The target was a bacterial DUF5680 domain-containing protein, with this sequence: MILGEEVIWRNDTPLWSMNYYGRVTGEPFSGDFLKAALFEVPADKPYRGPDIFRQGDYTYHCQTNSDFTWFQGYEDIFYLDTRIYELHFHGGIIV

The starting binder was a nanobody: EVQLVESGGGVVQPGRSLRLSCAASGFTISDYAMHWVRQAPGKGLEWIGNIFRNGGTSYNPSLKSLVTISRDDSTNTLYLQMNSLRAEDTAIYYCARFAFNAFPFDEDARHYWGKGTLVTVSS

The two are predicted to dock like this:
Amino acid sequence: MILGEEVIWRNDTPLWSMNYYGRVTGEPFSGDFLKAALFEVPADKPYRGPDIFRQGDYTYHCQTNSDFTWFQGYEDIFYLDTRIYELHFHGGIIV
Amino acid sequence: EVQLVESGGGVVQPGRSLRLSCAASGFTISDYAMHWVRQAPGKGLEWIGNIFRNGGTSYNPSLKSLVTISRDDSTNTLYLQMNSLRAEDTAIYYCARFAFNAFPFDEDARHYWGKGTLVTVSS
């Protein structure tokens, strides 16, 4: 189970946030693989991972309608042909 | 040590243009998306825009026609060009490097802000 919020602050003033919720739906889930995928964050979408990233039997996908000010998206991980992880996210600028 | 130092602020007349600089040290600026953010007196933070690692840019829709972000990789410097300045553009301007989707316990998973440079648009 993955639930959280990321907020960018300068001192006590917020700028931007992202909320996400997700779940592991199968085994063998690998946190190391997820971290590796997120490390490959696209040059033009700095808030999750690339459209696709593969390592061994794991495949990461991410879809975002992207605008830093207002976005929503979805990511998942497959082990072979089985989805084993999914997460929804959204966020943007805080006024 | 990561440092961001803005410069180029000052008093400028309405309608004029101004270019702000942000000198980066402790990292290679083209390895990260870089951002400009401003704070007018008594207001919250307003995101201006960013430049991605590949050089593409994205802007706050309300400012898109007035600003341009660029960088010079050979001098490790980020720029903000502002045109047709108005009194409402009076603010402290910050450059920033944000950590999105970084490893939560990674030493590089921090947000870095410059100290800011004040721009006052006044006749």
């Amino acid at each position: 189970m993955i639930l959280g919020e990321e907020v960018i602050w300068r001192n006590d003033t917020p700028l931007w946030s992202m909320n996400y919720y997700g779940r592991v739906t199968g085994e063998p889930f690998s946190g190391d693989f997820l971290k590796a995928a997120l490390f490959e964050v696209p040059a033009d979408k700095p808030y999750r991972g690339p459209d696709i990233f593969r390592q061994g039997d794991y495949t990461y996908h991410c879809q975002t309608n992207s605008d830093f000010t207002w976005f929503q998206g979805y990511e998942d991980i497959f082990y072979l042909d089985t989805r084993i992880y999914e997460l929804h996210f959204h966020g943007g600028i805080i006024v | 040590e990561v440092q961001l130092v803005e410069s180029g602020g000052g008093v400028v007349q309405p309608g004029r243009s101004l270019r702000l600089s942000c000198a980066a040290s402790g990292f290679t600026i083209s390895d990260y998306a870089m951002h400009w953010v401003r704070q007018a007196p008594g207001k919250g933070l307003e995101w201006i825009g960013n430049i991605f690692r590949n050089g593409g840019t994205s802007y706050n829709p309300s400012l898109k026609s007035l600003v341009t972000i660029s960088r010079d990789d050979s001098t490790n410097t980020l720029y903000l060009q502002m045109n047709s300045l108005r009194a409402e553009d009076t603010a402290i301007y910050y450059c920033a490097r944000f950590a999105f989707n970084a490893f939560p316990f990674d030493e590089d998973a921090r947000h870095y802000w410059g100290k800011g440079t004040l721009v006052t648009v006044s006749s």

The site combined target strands carrying Ile8, Leu15 and Trp16 with loops around Pro46 and Phe68. The nanobody covered it with its CDR loops and a framework face that included Val37, Leu45, Trp47 and Trp113. Numbering ran sequentially along each chain, not by an antibody scheme. All structures and binding outcomes were computational estimates, and none was measured.

The first round made the mutations Asn101Gln/His111Phe in CDR3. Asn101 had lain against target Arg48, hydrogen-bonding to its backbone and that of Tyr47, while His111 had touched target Ile8. The pair was predicted to impair binding severely. No reliable pose emerged, so the damage could not be traced to either change.

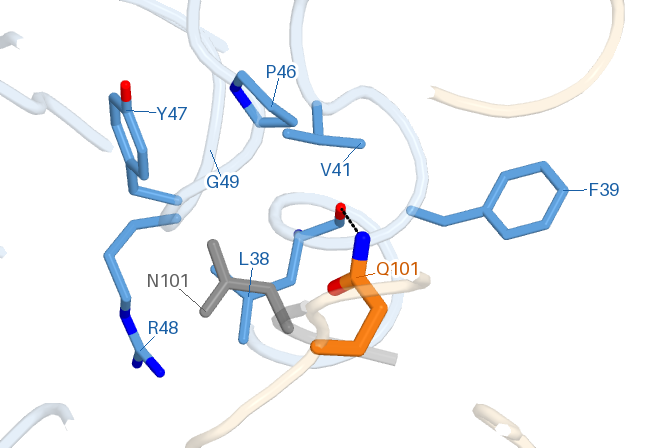
Asn101Gln near target Tyr47 and Arg48, with the old side chain gray, the new one orange and target residues blue. In every panel, a dashed line is a polar contact in that particular model; the text goes by what most predictions agree on, which may be fewer bonds.

Next came His35Tyr/Asn101Met, which replaced the same asparagine along with a CDR1 histidine resting on target Phe68. The modelled interaction got much weaker, and the binder could not be placed with confidence. Tyrosine may have been too bulky, or the loss of asparagine's hydrogen-bonding amide may have mattered.

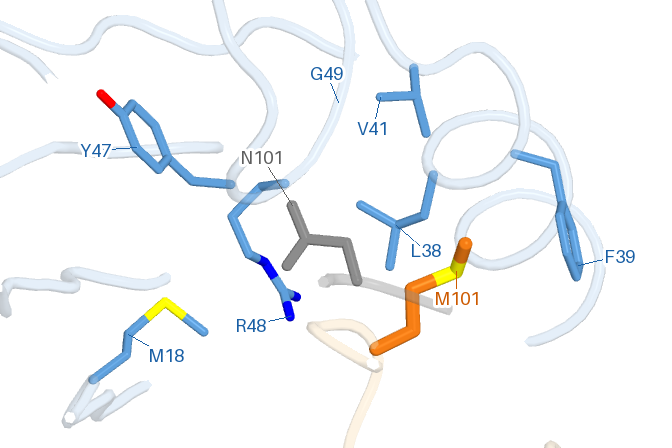
Asn101Met near target Leu38, Tyr47 and Arg48.

Phe100Ser/Phe103Arg removed two CDR3 rings. Phe100 had sat among target Ile8, Trp16, Pro46 and Phe68, whereas Phe103 had no consistent partner. This was expected to hurt badly, and again the pose was uncertain. A small polar serine would plausibly leave that hydrophobic pocket unfilled, though arginine may have contributed.

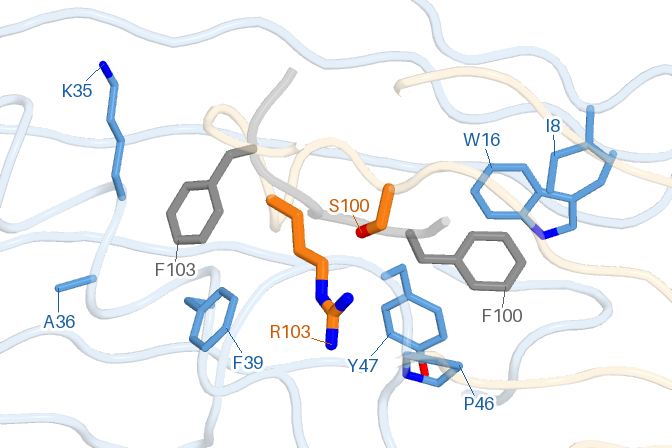
Phe100Ser/Phe103Arg with target Ile8, Trp16, Phe39 and Pro46.

Still on the starting design, Asn101Leu/Arg110Glu changed the backbone-binding asparagine and reversed a CDR3 charge that made no lasting contact. It was predicted to improve binding and became the running best. Leu101 now lay against target Glu6, while Glu110 stayed free. Binder Phe103 reached target Leu34 and Tyr85, and binder Phe105 met target Phe39. The loop had apparently resettled to bury more hydrophobic surface, but neither mutation could claim that alone.

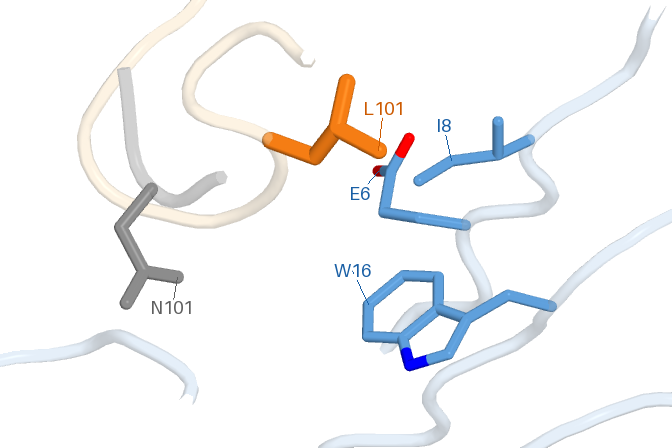
Asn101Leu near target Glu6, Ile8 and Trp16, with the old binder overlaid on the new pose.

In round five, Phe98Leu/Glu110Met replaced that free glutamate and a CDR3 ring spanning target Ile8, Leu15 and Phe68. The computed interaction weakened sharply. Of those partners, Leu98 kept only Ile8, and Met110 found none. Leucine was probably too small to bridge the patch.

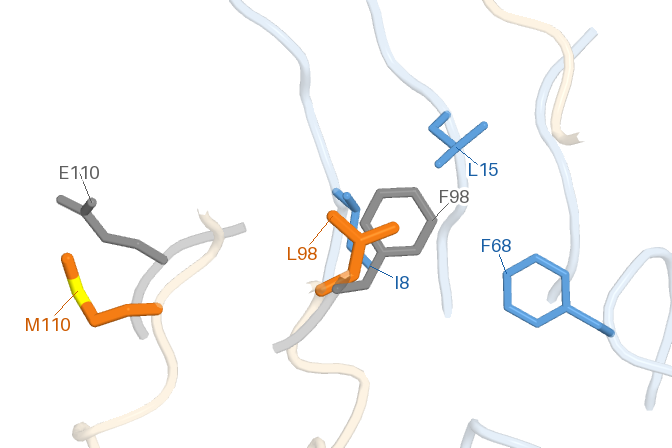
Phe98Leu/Glu110Met with target Ile8, Leu15 and Phe68.

Phe52Gly removed a CDR2 side chain that had lain along the target loop from Ala43 to Pro46. This was expected to help, and it was carried forward. Gly52 only grazed target Val41 and Ala43, but binder Asn50 gained a hydrogen bond to the target Ala43 backbone, and binder His35 reached target Pro46. Although some other contacts were lost, removing the ring seemed to let its neighbors settle against the loop.

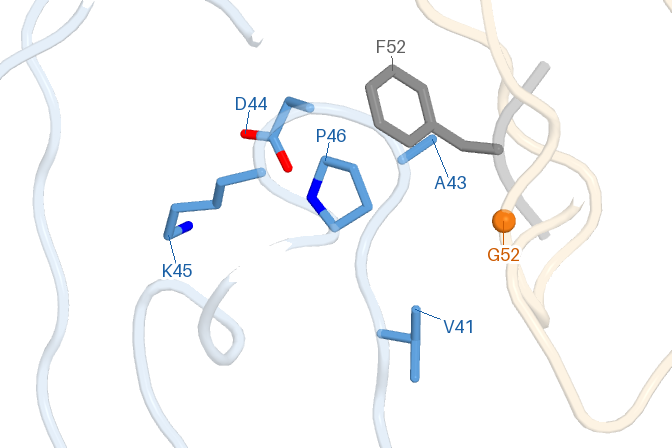
Phe52Gly beside target Ala43, Asp44, Lys45 and Pro46.

His111Ser then shortened a CDR3 side chain touching target Ile8. Predicted binding was essentially unchanged, and the running best stood. Serine made no steady contact, suggesting that the histidine's had been worth little.

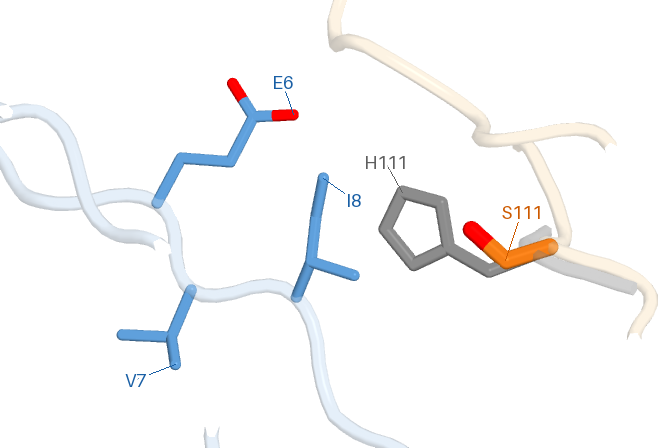
His111Ser near target Glu6, Val7 and Ile8.

Ala102Tyr enlarged a CDR3 residue that met target Leu34 and Lys35. The modelled interaction stayed about as strong, so alanine remained. Tyrosine touched target Lys35 and Leu38, while binder Leu101 lost a backbone hydrogen bond to target Glu6. Gains and losses may have cancelled.

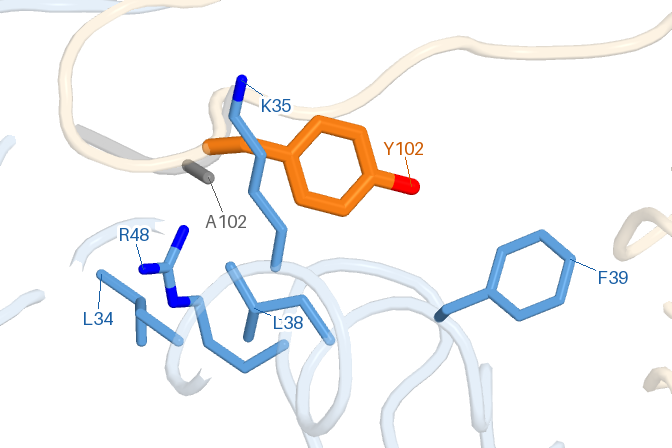
Ala102Tyr beside target Leu34, Lys35 and Leu38.

Round nine tried Phe103Arg alone, at a point when the ring lay on target Ile2 and Tyr20. It was predicted to impair binding. Arginine formed a salt bridge with target Glu6, but charged groups are costly to take out of water, and the bridge presumably did not repay the lost hydrophobic packing.

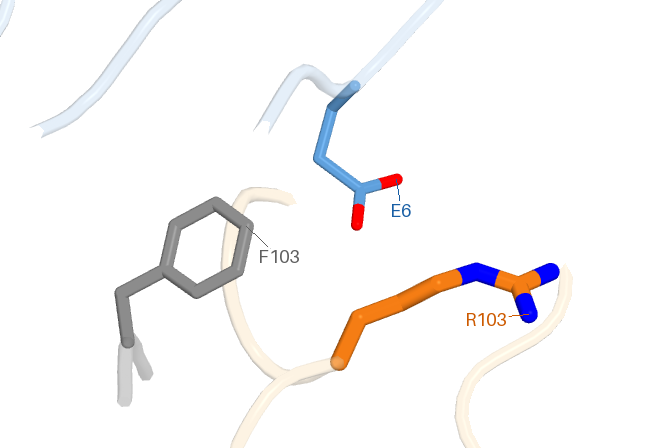
Phe103Arg and target Glu6, with the old binder overlaid on the new pose.

Ser58Lys/Leu101Ile changed a CDR2 serine skimming target Ala43 and Asp44, plus the leucine that touched target Glu6 and made backbone hydrogen bonds to Glu6 and Arg48. The pair was expected to hurt. Lys58 reached target Asp44, but Ile101 lost both bonds and scarcely met Glu6. Isoleucine branches close to the backbone and may have distorted the loop, although its effect was not isolated.

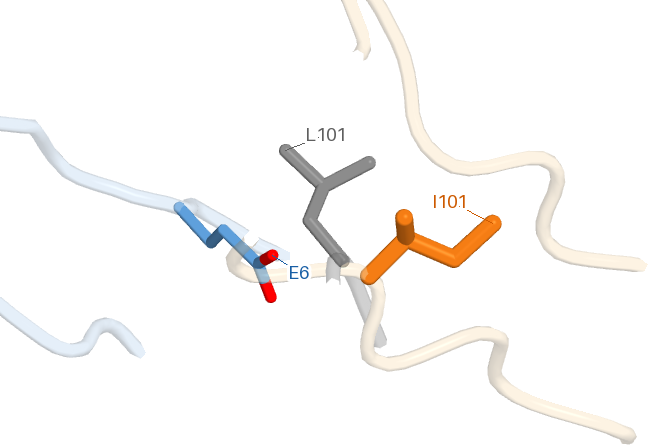
Leu101Ile beside target Glu6.

Asp31Lys reversed a CDR1 charge at the fringe of target Phe39. It made little difference to predicted binding and was not kept. Lysine found no regular partner, as would fit a position facing mostly solvent.

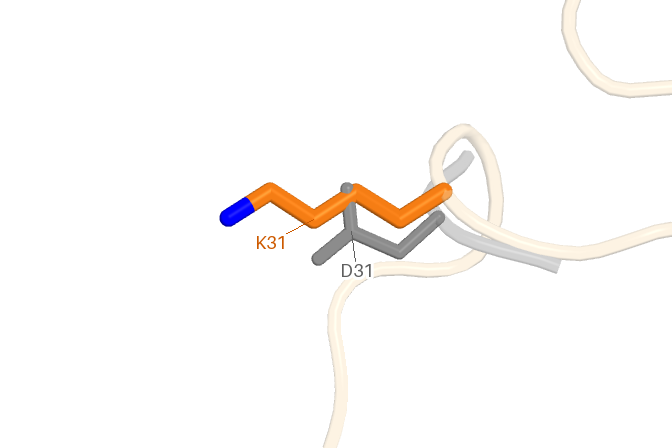
Asp31Lys, with no target residue near enough to be drawn.

Phe100Lys/Leu101Lys put two positive charges into CDR3. Phe100 had contacted target Ile8, Trp16, Pro46, Tyr47 and Phe68, and Leu101 still had its bonds to target Glu6 and Arg48. The modelled interaction became far weaker. Lys100 touched only target Val41 and Tyr47, while Lys101 stayed against Glu6 without either bond. As in round three, taking the ring from its pocket was a likely cause.

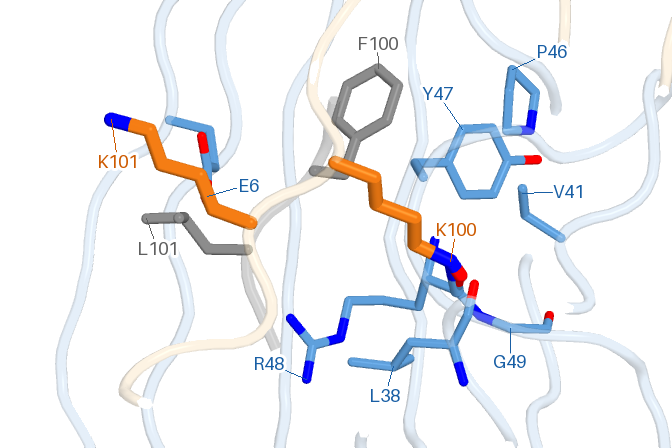
Phe100Lys/Leu101Lys among target Glu6, Val41, Pro46 and Tyr47.

Leu101Asn/Phe105Arg restored the original residue beside target Glu6 and replaced a CDR3 ring then lying on target Phe29 and Gly31. Binding was predicted to improve, making this the running best. Asn101 kept the backbone bond to Glu6, and Arg105 only brushed target Glu5 and Tyr20. Binder Ala102, however, gained backbone hydrogen bonds to target Glu6 and Tyr20. The benefit may have come from a better-seated loop backbone, through either mutation or both.

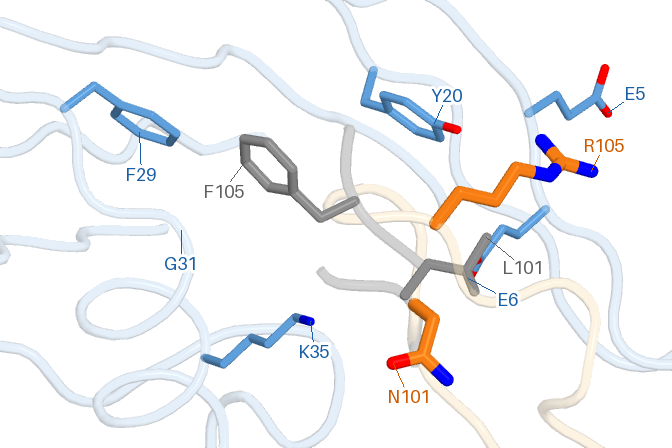
Leu101Asn/Phe105Arg with target Glu5, Glu6, Tyr20 and Phe29.

Arg53Ile altered a CDR2 residue that lay against target Phe39 and Val41 and hydrogen-bonded to the Phe39 backbone. The computed interaction weakened. Isoleucine made only glancing contacts there, probably because it lacked both arginine's reach and its side-chain hydrogen-bond donors.

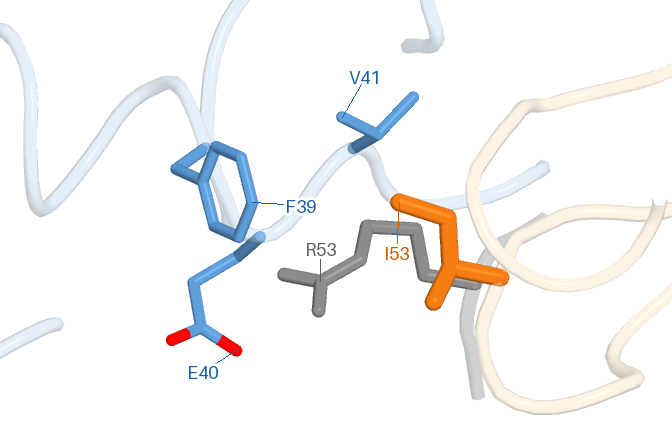
Arg53Ile beside target Phe39, Glu40 and Val41.

With His35Ile/Gly52Trp, the binder exchanged the histidine on target Pro46 and Phe68 and the glycine just touching target Val41 and Ala43. This was expected to hurt greatly. Trp52 covered target Ala43, Pro46 and Phe68, but Ile35 lost touch, and binder Asn50 lost its hydrogen bond. That fitted the idea that bulk at position 52 kept its neighbors off the target, though the histidine's removal could also have counted.

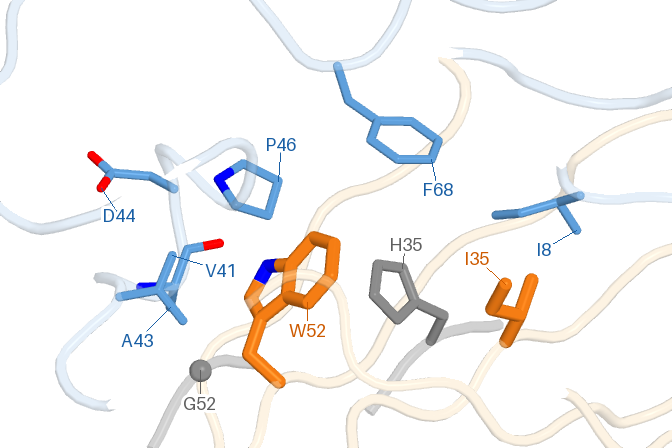
His35Ile/Gly52Trp with target Ala43, Pro46 and Phe68.

Round sixteen brought Phe103Leu/His111Ser. Phe103 had touched target Ile2, Phe29, Leu34 and Tyr85, with a backbone bond to Arg48, and His111 had rested on target Ile8. The modelled interaction got stronger, and both mutations joined the running best. Leu103 settled on target Tyr47 and Arg48, binder Ala102 traded its backbone bond to target Tyr20 for one to Arg48, and Ser111 hardly reached Ile8. Since His111Ser had been neutral in an earlier background, repacking around leucine was the likelier explanation.

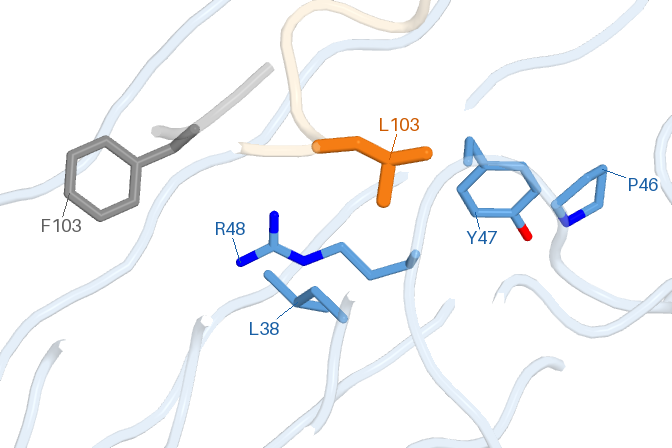
Phe103Leu near target Tyr47 and Arg48, with the old binder overlaid on the new pose.

Phe98Leu/Ala102Phe shrank the residue on target Ile8 and Leu15 and enlarged the alanine that touched target Tyr20 and bonded to Glu6 and Arg48. A large loss of binding was predicted. Leu98 again fell short of target Leu15, while Phe102 contacted target Tyr20, Leu38 and Arg48 but made neither backbone bond. Either loss could have been responsible.

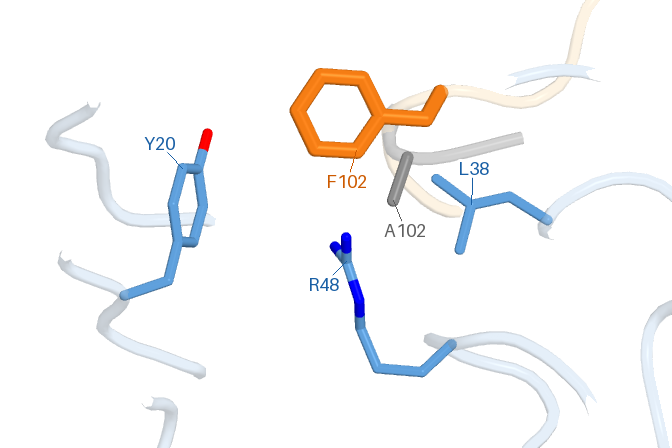
Ala102Phe near target Tyr20, Leu38 and Arg48, with the old binder overlaid on the new pose.

Asn101Leu/Leu103Asp changed the residues lying on target Glu6 and on target Tyr47 and Arg48, respectively. It was predicted to impair binding heavily. Leu101 kept its backbone bond and added contact with target Tyr20, but Asp103 held nothing, and binder Ala102 lost its bond to target Glu6. Leucine had been tolerated at 101 before, so suspicion fell more on the charge at 103.

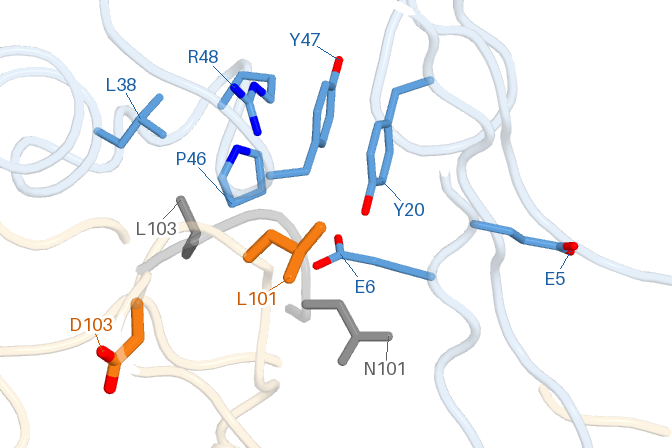
Asn101Leu/Leu103Asp with target Glu6, Tyr20, Tyr47 and Arg48.

Ser58Ile/Ser111Leu placed larger hydrophobic groups where one serine touched target Ala43 and the other grazed target Ile8. The modelled interaction was much weaker. Both new residues met those partners, but the pose shifted, separating binder His35, Arg53 and Pro61 from target Phe68, Val41 and Asp67, respectively. The added bulk may have levered the binder out of place.

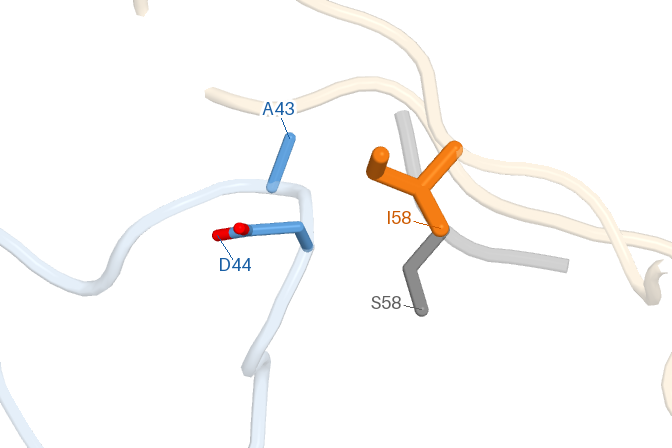
Ser58Ile beside target Ala43 and Asp44.

The best design overall came from round sixteen and was predicted to bind far better than the start. It carried Phe52Gly/Phe103Leu/Phe105Arg/Arg110Glu/His111Ser, with position 101 back at asparagine.

Its sequence was: EVQLVESGGGVVQPGRSLRLSCAASGFTISDYAMHWVRQAPGKGLEWIGNIGRNGGTSYNPSLKSLVTISRDDSTNTLYLQMNSLRAEDTAIYYCARFAFNALPRDEDAESYWGKGTLVTVSS

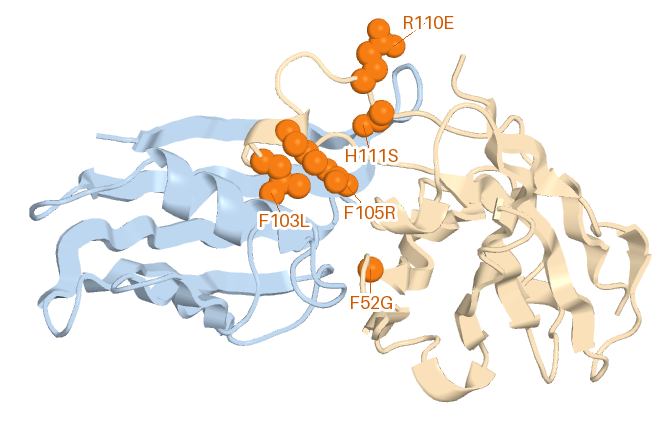
The final complex, with the target pale blue, the binder pale orange and side chains differing from the start as orange spheres.

What the predictions favored was an aromatic core, with binder Phe98 spanning target Ile8 and Leu15 and binder Phe100 filling the pocket around target Trp16, Pro46 and Phe68. Framework Val37, Leu45, Trp47, Tyr94 and Trp113 extended that surface, though they were never varied. Along the target's loops, they favored glycine at binder position 52, leaving room for His35 and Asn50, and a long hydrogen-bond donor, arginine, at 53. In CDR3 they favored backbone bonds from Asn101 and a small Ala102 to target Glu6, another from Ala102 to target Arg48, and a hydrophobic leucine at 103.

The predictions went against charge at binder position 103 and a short hydrophobic residue at 53. On the less certain evidence of paired mutations, they also went against removing the rings at 98 and 100 or enlarging Ser58. Bulk at 52 was disfavored as well, since a ring there made contacts of its own but appeared to cost its neighbors theirs.